# Designing a minibinder against a bacterial DUF2442 protein

The target is a bacterial protein containing a DUF2442 domain, and the sequence here may cover just that domain.

Target sequence: MIEIISAKQISEYKIEIIFNDKTKGIVDLKNTIFTDSRNIFKELKDPNKFKKFKIEFDTLSWENGLDLAPEFLYDLLVNSDKSIKIK

Starting binder, 84 residues: QLNLSEFLALVARLKSMSEEERERLVAMIAKHYARKYGVDFEELFDRAMERVESLEPDENAPSYPLSAWMALKIVAKSVVKELQ

Structure prediction before any mutation:
Amino acid sequence: MIEIISAKQISEYKIEIIFNDKTKGIVDLKNTIFTDSRNIFKELKDPNKFKKFKIEFDTLSWENGLDLAPEFLYDLLVNSDKSIKIK
Amino acid sequence: QLNLSEFLALVARLKSMSEEERERLVAMIAKHYARKYGVDFEELFDRAMERVESLEPDENAPSYPLSAWMALKIVAKSVVKELQ
């Protein structure tokens, strides 16, 4: 099961994530937030709300109740070709 | 702020999991919420499992990229309120 063990904001919509398989990289969530029509995503267009994320139950979670699936974040990172495996 | 269709789509994802994986996720949130809200773990776990099993899933609304944890949080909080 894919799990998030570390999440650190690098820039306005970019978060550096480490997964439980030691894959590490920067996930760019701008398109995710700005292209989804659901209200729970629209609320996070505000950078002050986007920055208030945490890891909860090994997922990326925001105060407005949005949890993003770890497998989605993993696929987004891997498809970007910017991931590395750490020790 | 999930609407009903989005919630039931996430329930569909929970119900598509193996029973073992679903039990693991429900146990994780039940342990956390039992401690946080001061309710009995086994009562919370049993009721949350039953509630997920009793819900009619709806696959018409897209759930991806939402996490199934959103539905579990809603179910577990509802049970916590009943136990308080």
């Amino acid at each position: 099961m894919i799990e998030i063990i570390s999440a650190k904001q690098i820039s306005e919509y970019k978060i550096e994530i480490i997964f439980n398989d030691k894959t590490k990289g920067i996930v760019d969530l701008k398109n995710t937030i700005f292209t989804d029509s659901r209200n729970i995503f629209k609320e996070l267009k505000d950078p002050n709300k986007f920055k208030k994320f945490k890891i909860e139950f090994d997922t990326l979670s925001w105060e407005n109740g949005l949890d993003l699936a770890p497998e989605f974040l993993y696929d987004l990172l891997v498809n970007s070709d910017k991931s590395i495996k750490i020790k | 702020q999930l609407n009903l269709s989005e919630f039931l789509a996430l329930v569909a994802r929970l119900k598509s999991m193996s029973e073992e994986e679903r039990e693991r996720l429900v146990a994780m949130i039940a342990k956390h919420y039992a401690r946080k809200y001061g309710v009995d773990f086994e009562e919370l776990f049993d009721r949350a499992m039953e509630r997920v099993e009793s819900l009619e899933p709806d696959e018409n609304a897209p759930s991806y990229p939402l996490s199934a944890w959103m539905a579990l949080k809603i179910v577990a909080k509802s049970v916590v309120k009943e136990l308080q």

The site combines the target's aromatic F41, F57 and F72, its charged R38, E56 and E71, and a loop running from N64 to A69. Every structure and ranking here is computed, and nothing about binding has been measured. Each candidate is compared with the template, the best design so far. Mutations always belong to the binder, and target residues are marked as such.

## 1. Q1R and S67T

Q: Q1 grazes target E43, while S67 rests on target D67 and hydrogen-bonds to it backbone to backbone. What do Q1R and S67T do?

A: The candidate ranks better and becomes the template. R1 gains a backbone hydrogen bond to target E43. T67 hydrogen-bonds to target D67 and also packs on L68 and A69. Binder L2 settles on target I40, though Y33 and W69 lose some contact around target F57. The added contacts may outweigh that loss, but neither mutation can be credited alone.

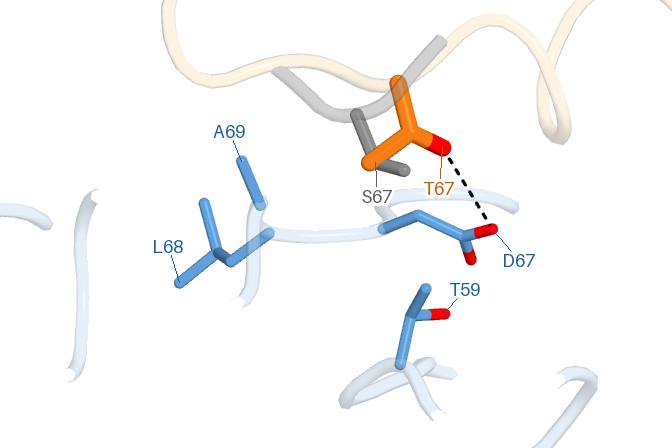
S67T beside target T59, D67, L68 and A69, with the old side chain gray, the new one orange and target residues blue. Here and below, any dashes link polar atoms that lie close in one sampled model; the discussion ignores those that don't recur across predictions.

## 2. L2M and S63E

Q: L2 lies against target I40, and S63 only brushes target R38. How do L2M and S63E fare?

A: This pair ranks far worse. M2 hardly reaches target I40, and E63 forms no salt bridge with target R38. Looser hydrophobic packing may contribute, but these small changes do not explain so large a drop.

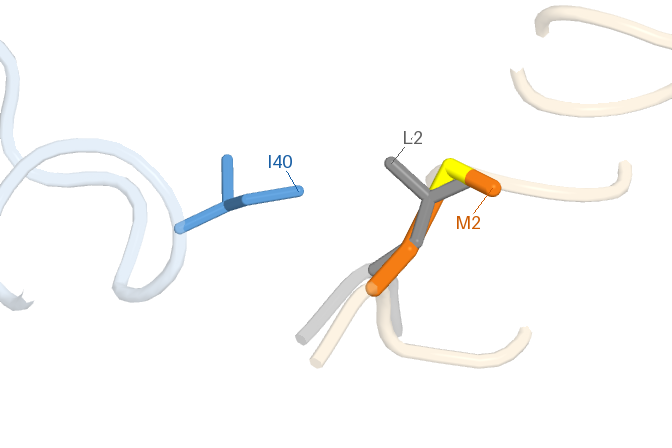
L2M beside target I40.

## 3. L2F, E6Q and Y33R

Q: L2 packs on target I40, E6 leans on target R38, and Y33 has no steady partner. What follows from L2F, E6Q and Y33R?

A: The candidate ranks far worse, with no reliable bound structure. There are no new contacts to read, so the cause is uncertain. Replacing L2 is common to this candidate and the previous one, which makes it a suspect.

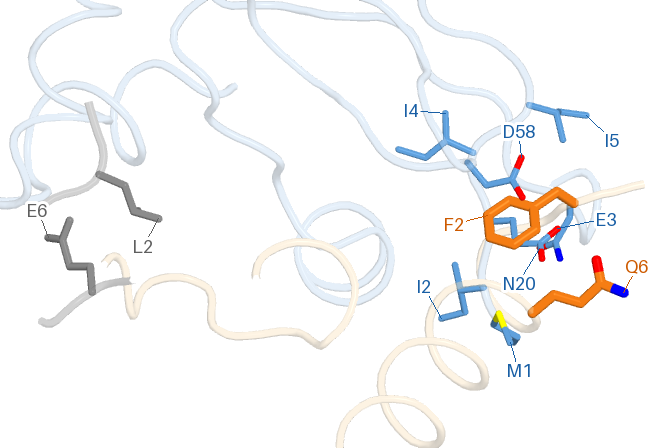
L2F and E6Q overlaid on the template's pose, with target residues including M1, I2, E3 and D58.

## 4. H32Y, L66M and W69R

Q: H32 and W69 both contact target F57, and L66 sits on target F41. Where do H32Y, L66M and W69R leave the design?

A: It ranks better, and all three carry forward. Y32 stays on target F57, while M66 spreads across target R38, F41 and L66. R69 packs on target F57 and T59 and hydrogen-bonds to the F57 backbone. Binder M28 also reaches target F57, although K73 loses several contacts. Flexible methionine may fit its hydrophobic patch well, and arginine offers both a long packing surface and a polar tip. Their separate effects are unknown.

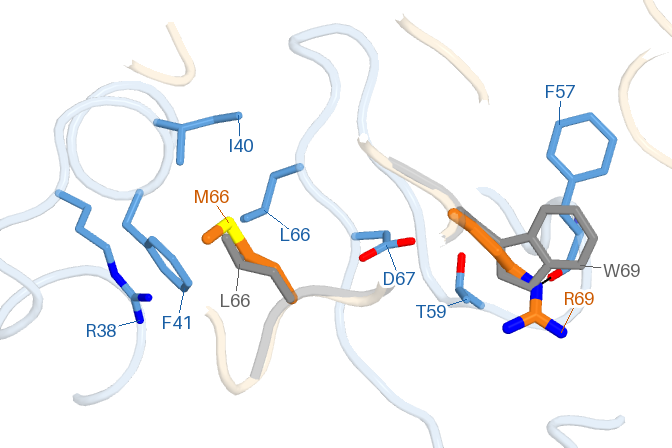
L66M and W69R among target R38, F41, F57, T59 and L66.

## 5. E6R and P65R

Q: E6 touches target R38. P65 nestles against target F41, L68 and F72, with a backbone hydrogen bond to A69. What happens with E6R and P65R?

A: The result ranks far worse, and the prediction finds no convincing placement. Both mutations would bring positive charge near target R38, and P65R also removes a compact ring from a hydrophobic pocket. Either could be responsible.

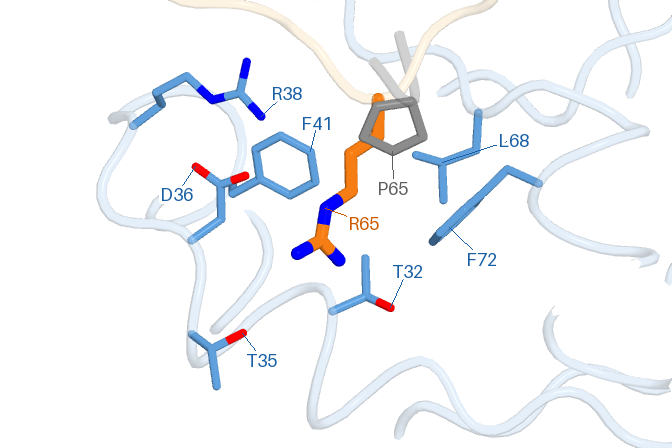
P65R with target D36, R38, F41, L68 and F72.

## 6. R1G, M28E and P65D

Q: R1 has a backbone hydrogen bond to target E43, M28 lies on target F57, and P65 occupies its pocket. How do R1G, M28E and P65D compare?

A: Together they rank far worse. G1 makes only glancing contacts, while E28 remains on target F57. D65 forms a salt bridge with target R38, but sits near the like-charged D36 and gives up packing on F41 and L68. Binder P62 and Y64 lose their backbone hydrogen bonds to target R38. The salt bridge probably cannot repay this disruption of the loop.

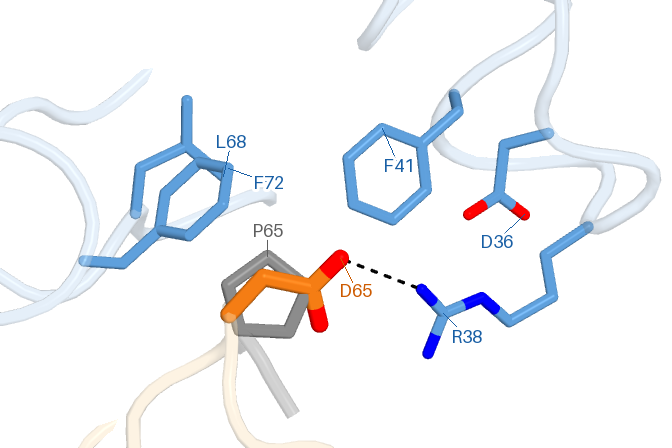
P65D with target D36, R38, F41, L68 and F72.

## 7. A61V and T67S

Q: A61 has no lasting target contact. T67 packs on target T59, D67 and A69 and hydrogen-bonds to D67. What comes of A61V and T67S?

A: This candidate ranks better and takes over as template. V61 remains clear of the target, and S67 pairs with the backbone of target D67 while packing on D67 and L68. Binder R13 forms a salt bridge with target E71, L25 meets target M1, and R69 reaches target P70. Binder R1, L2 and E6 lose contacts.

The binder may be settling slightly differently. Since swaps in both directions at 67 accompany gains, neither serine nor threonine is clearly preferred.

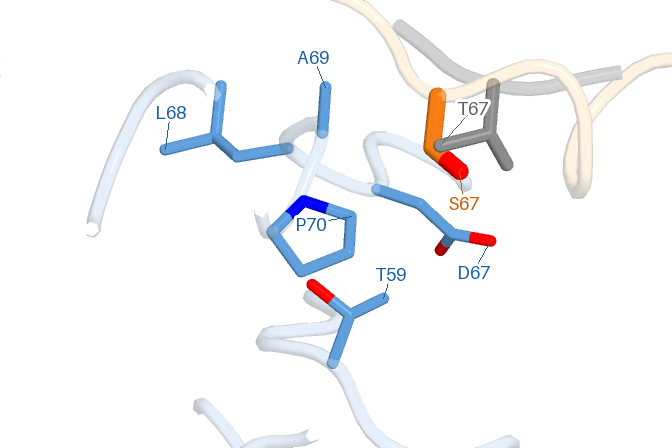
T67S beside target T59, D67, L68, A69 and P70.

## 8. R24H, I29Q and M66F

Q: R24 rests on target M1, I29 on target F57, and M66 on target F41. What is the effect of R24H, I29Q and M66F?

A: The combination ranks worse. H24 keeps target M1 and adds a hydrogen bond to E3, and Q29 still touches target F57. F66 covers target R38, I40, F41 and L66, but binder P62 loses its hydrogen bond to R38. The rigid ring may displace the loop, or polar glutamine may suit target F57 less than isoleucine does.

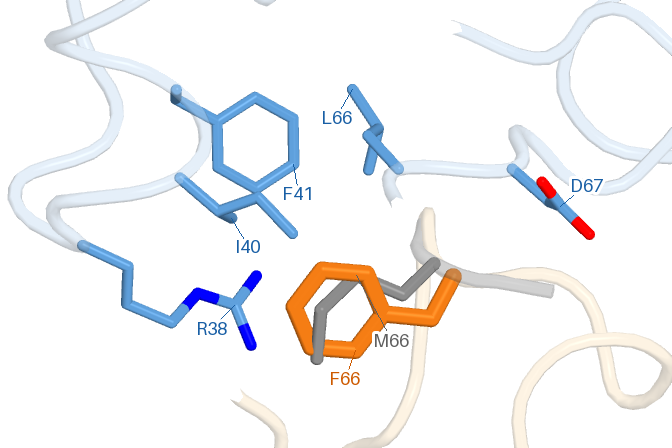
M66F among target R38, I40, F41, L66 and D67.

## 9. R1L and P65F

Q: R1 now just skims target N64, and P65 contacts target F41, L68, A69 and F72. How does a candidate with R1L and P65F rank?

A: It ranks far worse. L1 is as peripheral as R1. F65 keeps target F41, A69 and F72 but loses L68, and the backbone hydrogen bonds from binder P62 and Y64 to target R38 disappear again. Hydrophobicity alone seems insufficient here: proline's size and its restraint on the backbone probably matter.

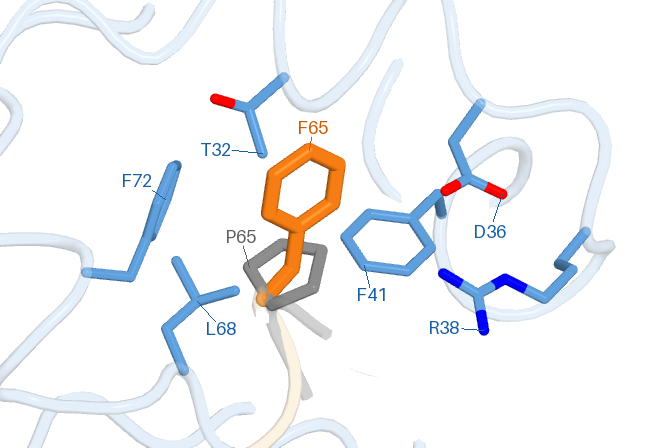
P65F with target R38, F41, L68 and F72.

## 10. M66R, R69E and K73L

Q: M66 sits on target F41, and R69 contacts target F57, T59 and P70. K73 packs on target F57 and forms salt bridges with E56 and D67. What do M66R, R69E and K73L bring?

A: They rank far worse, leaving no trustworthy pose. The mutations put charge on a hydrophobic patch and strip positive charge from a face that meets acidic target residues. Any of them could explain the drop.

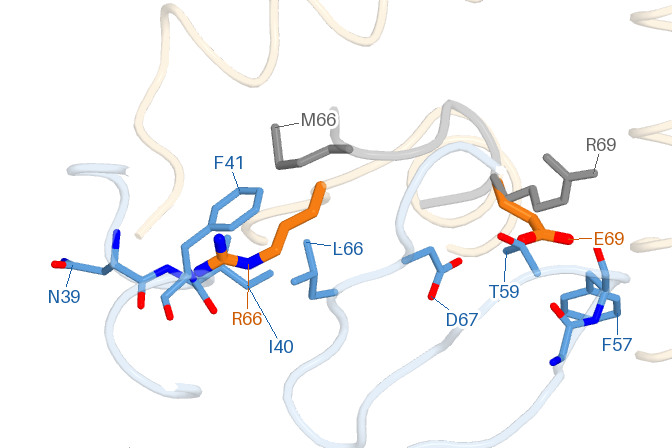
M66R and R69E overlaid on the template's pose, near target F41, E56, F57, T59 and D67.

## 11. M28F, I29W and K73V

Q: M28, I29 and K73 surround target F57, with K73 also pairing with target E56 and D67. What results from M28F, I29W and K73V?

A: The design ranks far worse. F28 and W29 both pack on target F57, but V73 scarcely reaches it and cannot form salt bridges. Binder R69 also stops packing on that ring. Lost charge pairing is a likely cost, and the larger aromatics may add crowding.

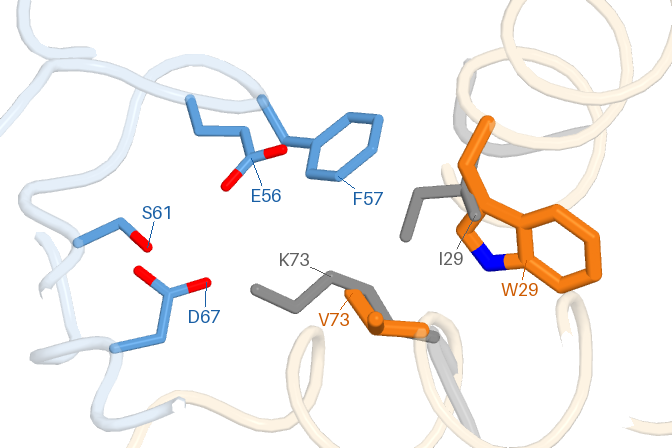
K73V and I29W around target E56, F57, S61 and D67.

## 12. E6D and M66W

Q: E6 now only grazes target R38, while M66 packs on target F41. How do E6D and M66W turn out?

A: This candidate ranks worse. D6 has no steady contact. W66 spreads over target R38, I40, F41 and L66, and binder R24 gains a salt bridge with target E3. As with F66, broader contact brings no gain, suggesting that a bulky ring fits less comfortably than methionine.

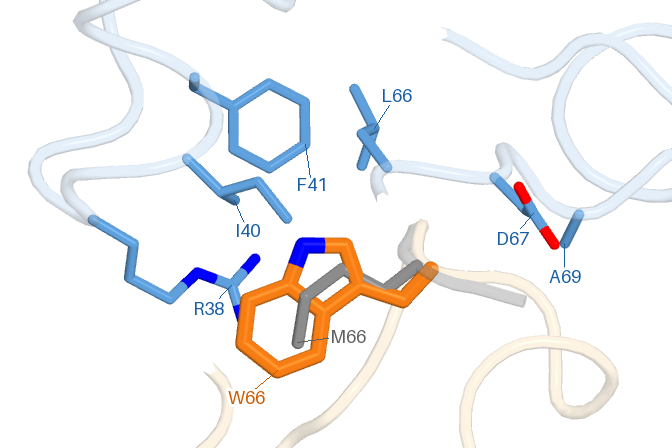
M66W among target R38, I40, F41 and L66.

## 13. R13F and Y64W

Q: R13 forms a salt bridge with target E71. Y64 packs on target F72 and has a backbone hydrogen bond to R38. What changes with R13F and Y64W?

A: The ranking is about the same, so the template stays. F13 loses contact, while W64 keeps the hydrogen bond and covers target A69, E71 and F72. The extra packing may offset the lost salt bridge, or neither may matter much.

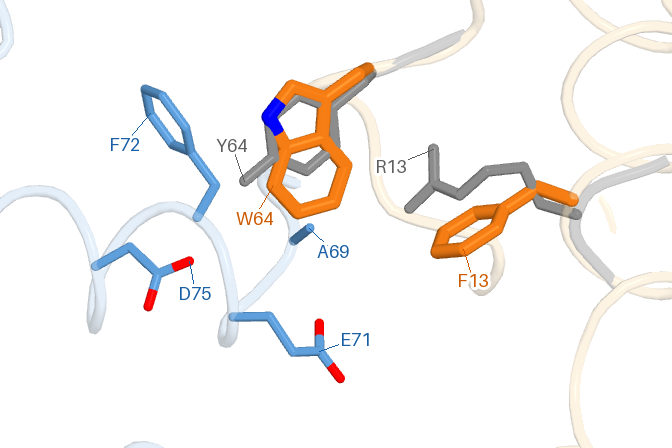
Y64W and R13F near target A69, E71, F72 and D75.

## 14. E6A, P65K and M70H

Q: E6 brushes target R38, P65 sits against target F41, L68 and F72, and M70 lies on target L66 and D67. Where do E6A, P65K and M70H place the candidate?

A: It ranks far worse. A6 has no stable partner, and H70 trades packing for hydrogen bonds to target G65 and D67. K65 forms a salt bridge with target D36 and a hydrogen bond to the T32 backbone, but leaves L68. Binder P62 and Y64 again lose their hydrogen bonds to target R38. The new polar contacts apparently cannot replace the original loop fit.

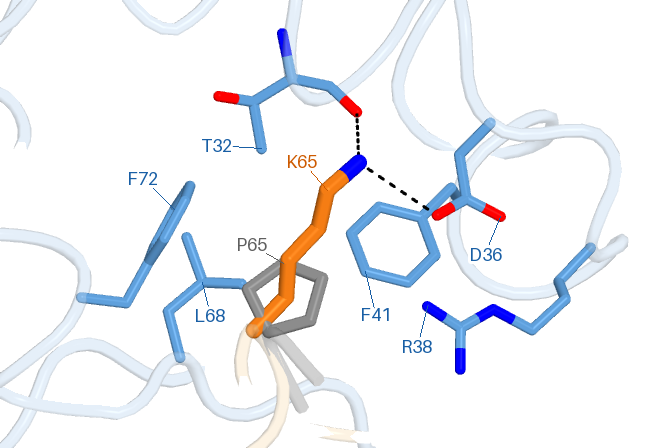
P65K with target T32, D36, R38, F41, L68 and F72.

## 15. F7Y and M28K

Q: F7 makes no regular target contact, and M28 packs on target F57. What difference do F7Y and M28K make?

A: The candidate ranks about level with the template and is not kept. Y7 stays off the target. K28 still packs on target F57 and adds salt bridges with E3 and D58, while binder L25 loses target M1. These charge pairs may be too exposed to water to add much.

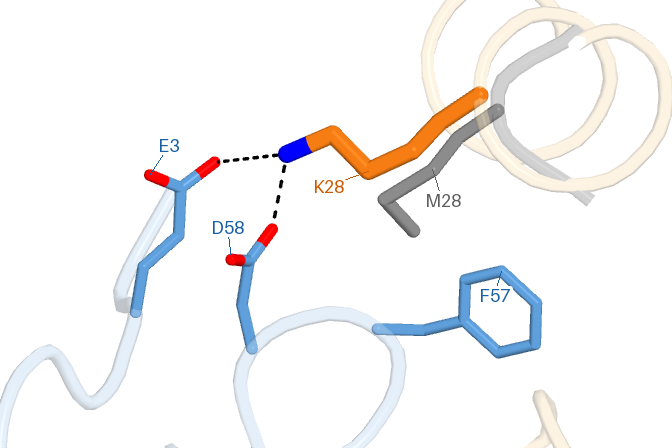
M28K beside target E3, F57 and D58.

## 16. E6A and E21G

Q: E6 lightly touches target R38, and E21 rests on target M1. How does the design respond to E6A and E21G?

A: Its rank is essentially unchanged, and the template stands. A6 has no steady contact, G21 hardly meets target M1, and binder R24 pairs with target E3. Both glutamates seem dispensable in this template, which points to P65K or M70H as the likelier problem in candidate 14.

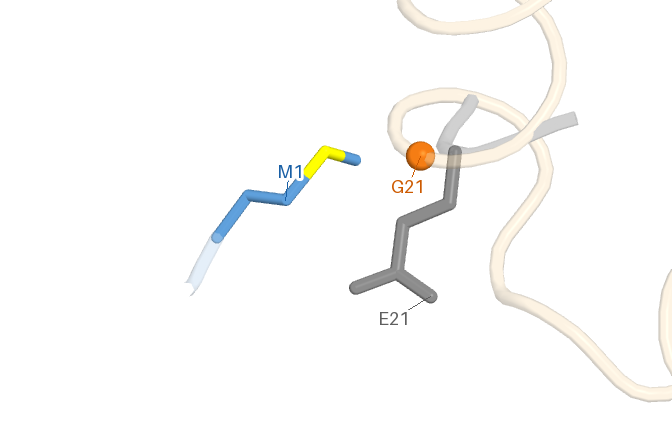
E21G beside target M1.

## What this target wants

Candidate 7 is the best overall. It ranks far better than the start and has a confidently predicted interface. It carries Q1R, H32Y, A61V, L66M and W69R, with position 67 back at serine.

Final binder: RLNLSEFLALVARLKSMSEEERERLVAMIAKYYARKYGVDFEELFDRAMERVESLEPDENVPSYPMSARMALKIVAKSVVKELQ

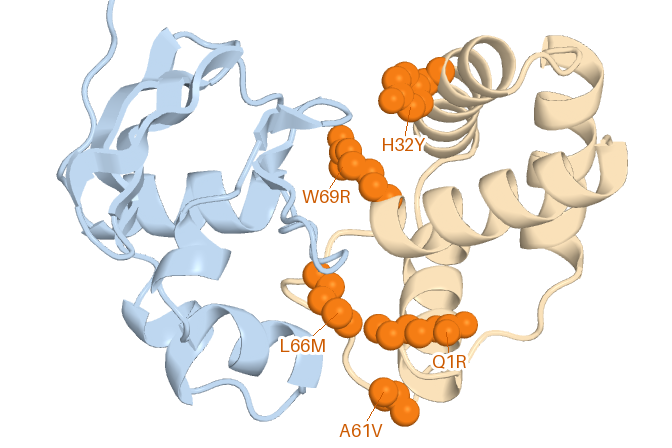
The final complex, with the target pale blue, the binder pale orange and side chains that differ from the start as orange spheres.

The predictions favor a closely fitted binder loop at positions 62 to 67. Keep P65 against target F41, L68 and F72, and preserve the backbone hydrogen bonds to target R38, D67 and A69. Every candidate replacing P65 ranks far worse, although each carries other mutations too. Position 64 accepts tyrosine or tryptophan, 66 appears to prefer flexible methionine, and 67 takes a small hydroxyl side chain.

Around target F57, the predictions favor packing from binder M28, I29 and Y32, with lysine tolerated at 28. Long, positive side chains suit 69 and 73, where R69 reaches the target's F57 backbone and K73 pairs with its E56 and D67. Binder M70 supplies hydrophobic contact with target L66.

The patterns to avoid are replacing P65, placing bulky rings or charge at 66, and removing the positive charge at 73. Changes to L2 and I29 also call for caution. Extra salt bridges or wider contact do not by themselves earn a better predicted rank, particularly when the loop loses its backbone hydrogen bonds.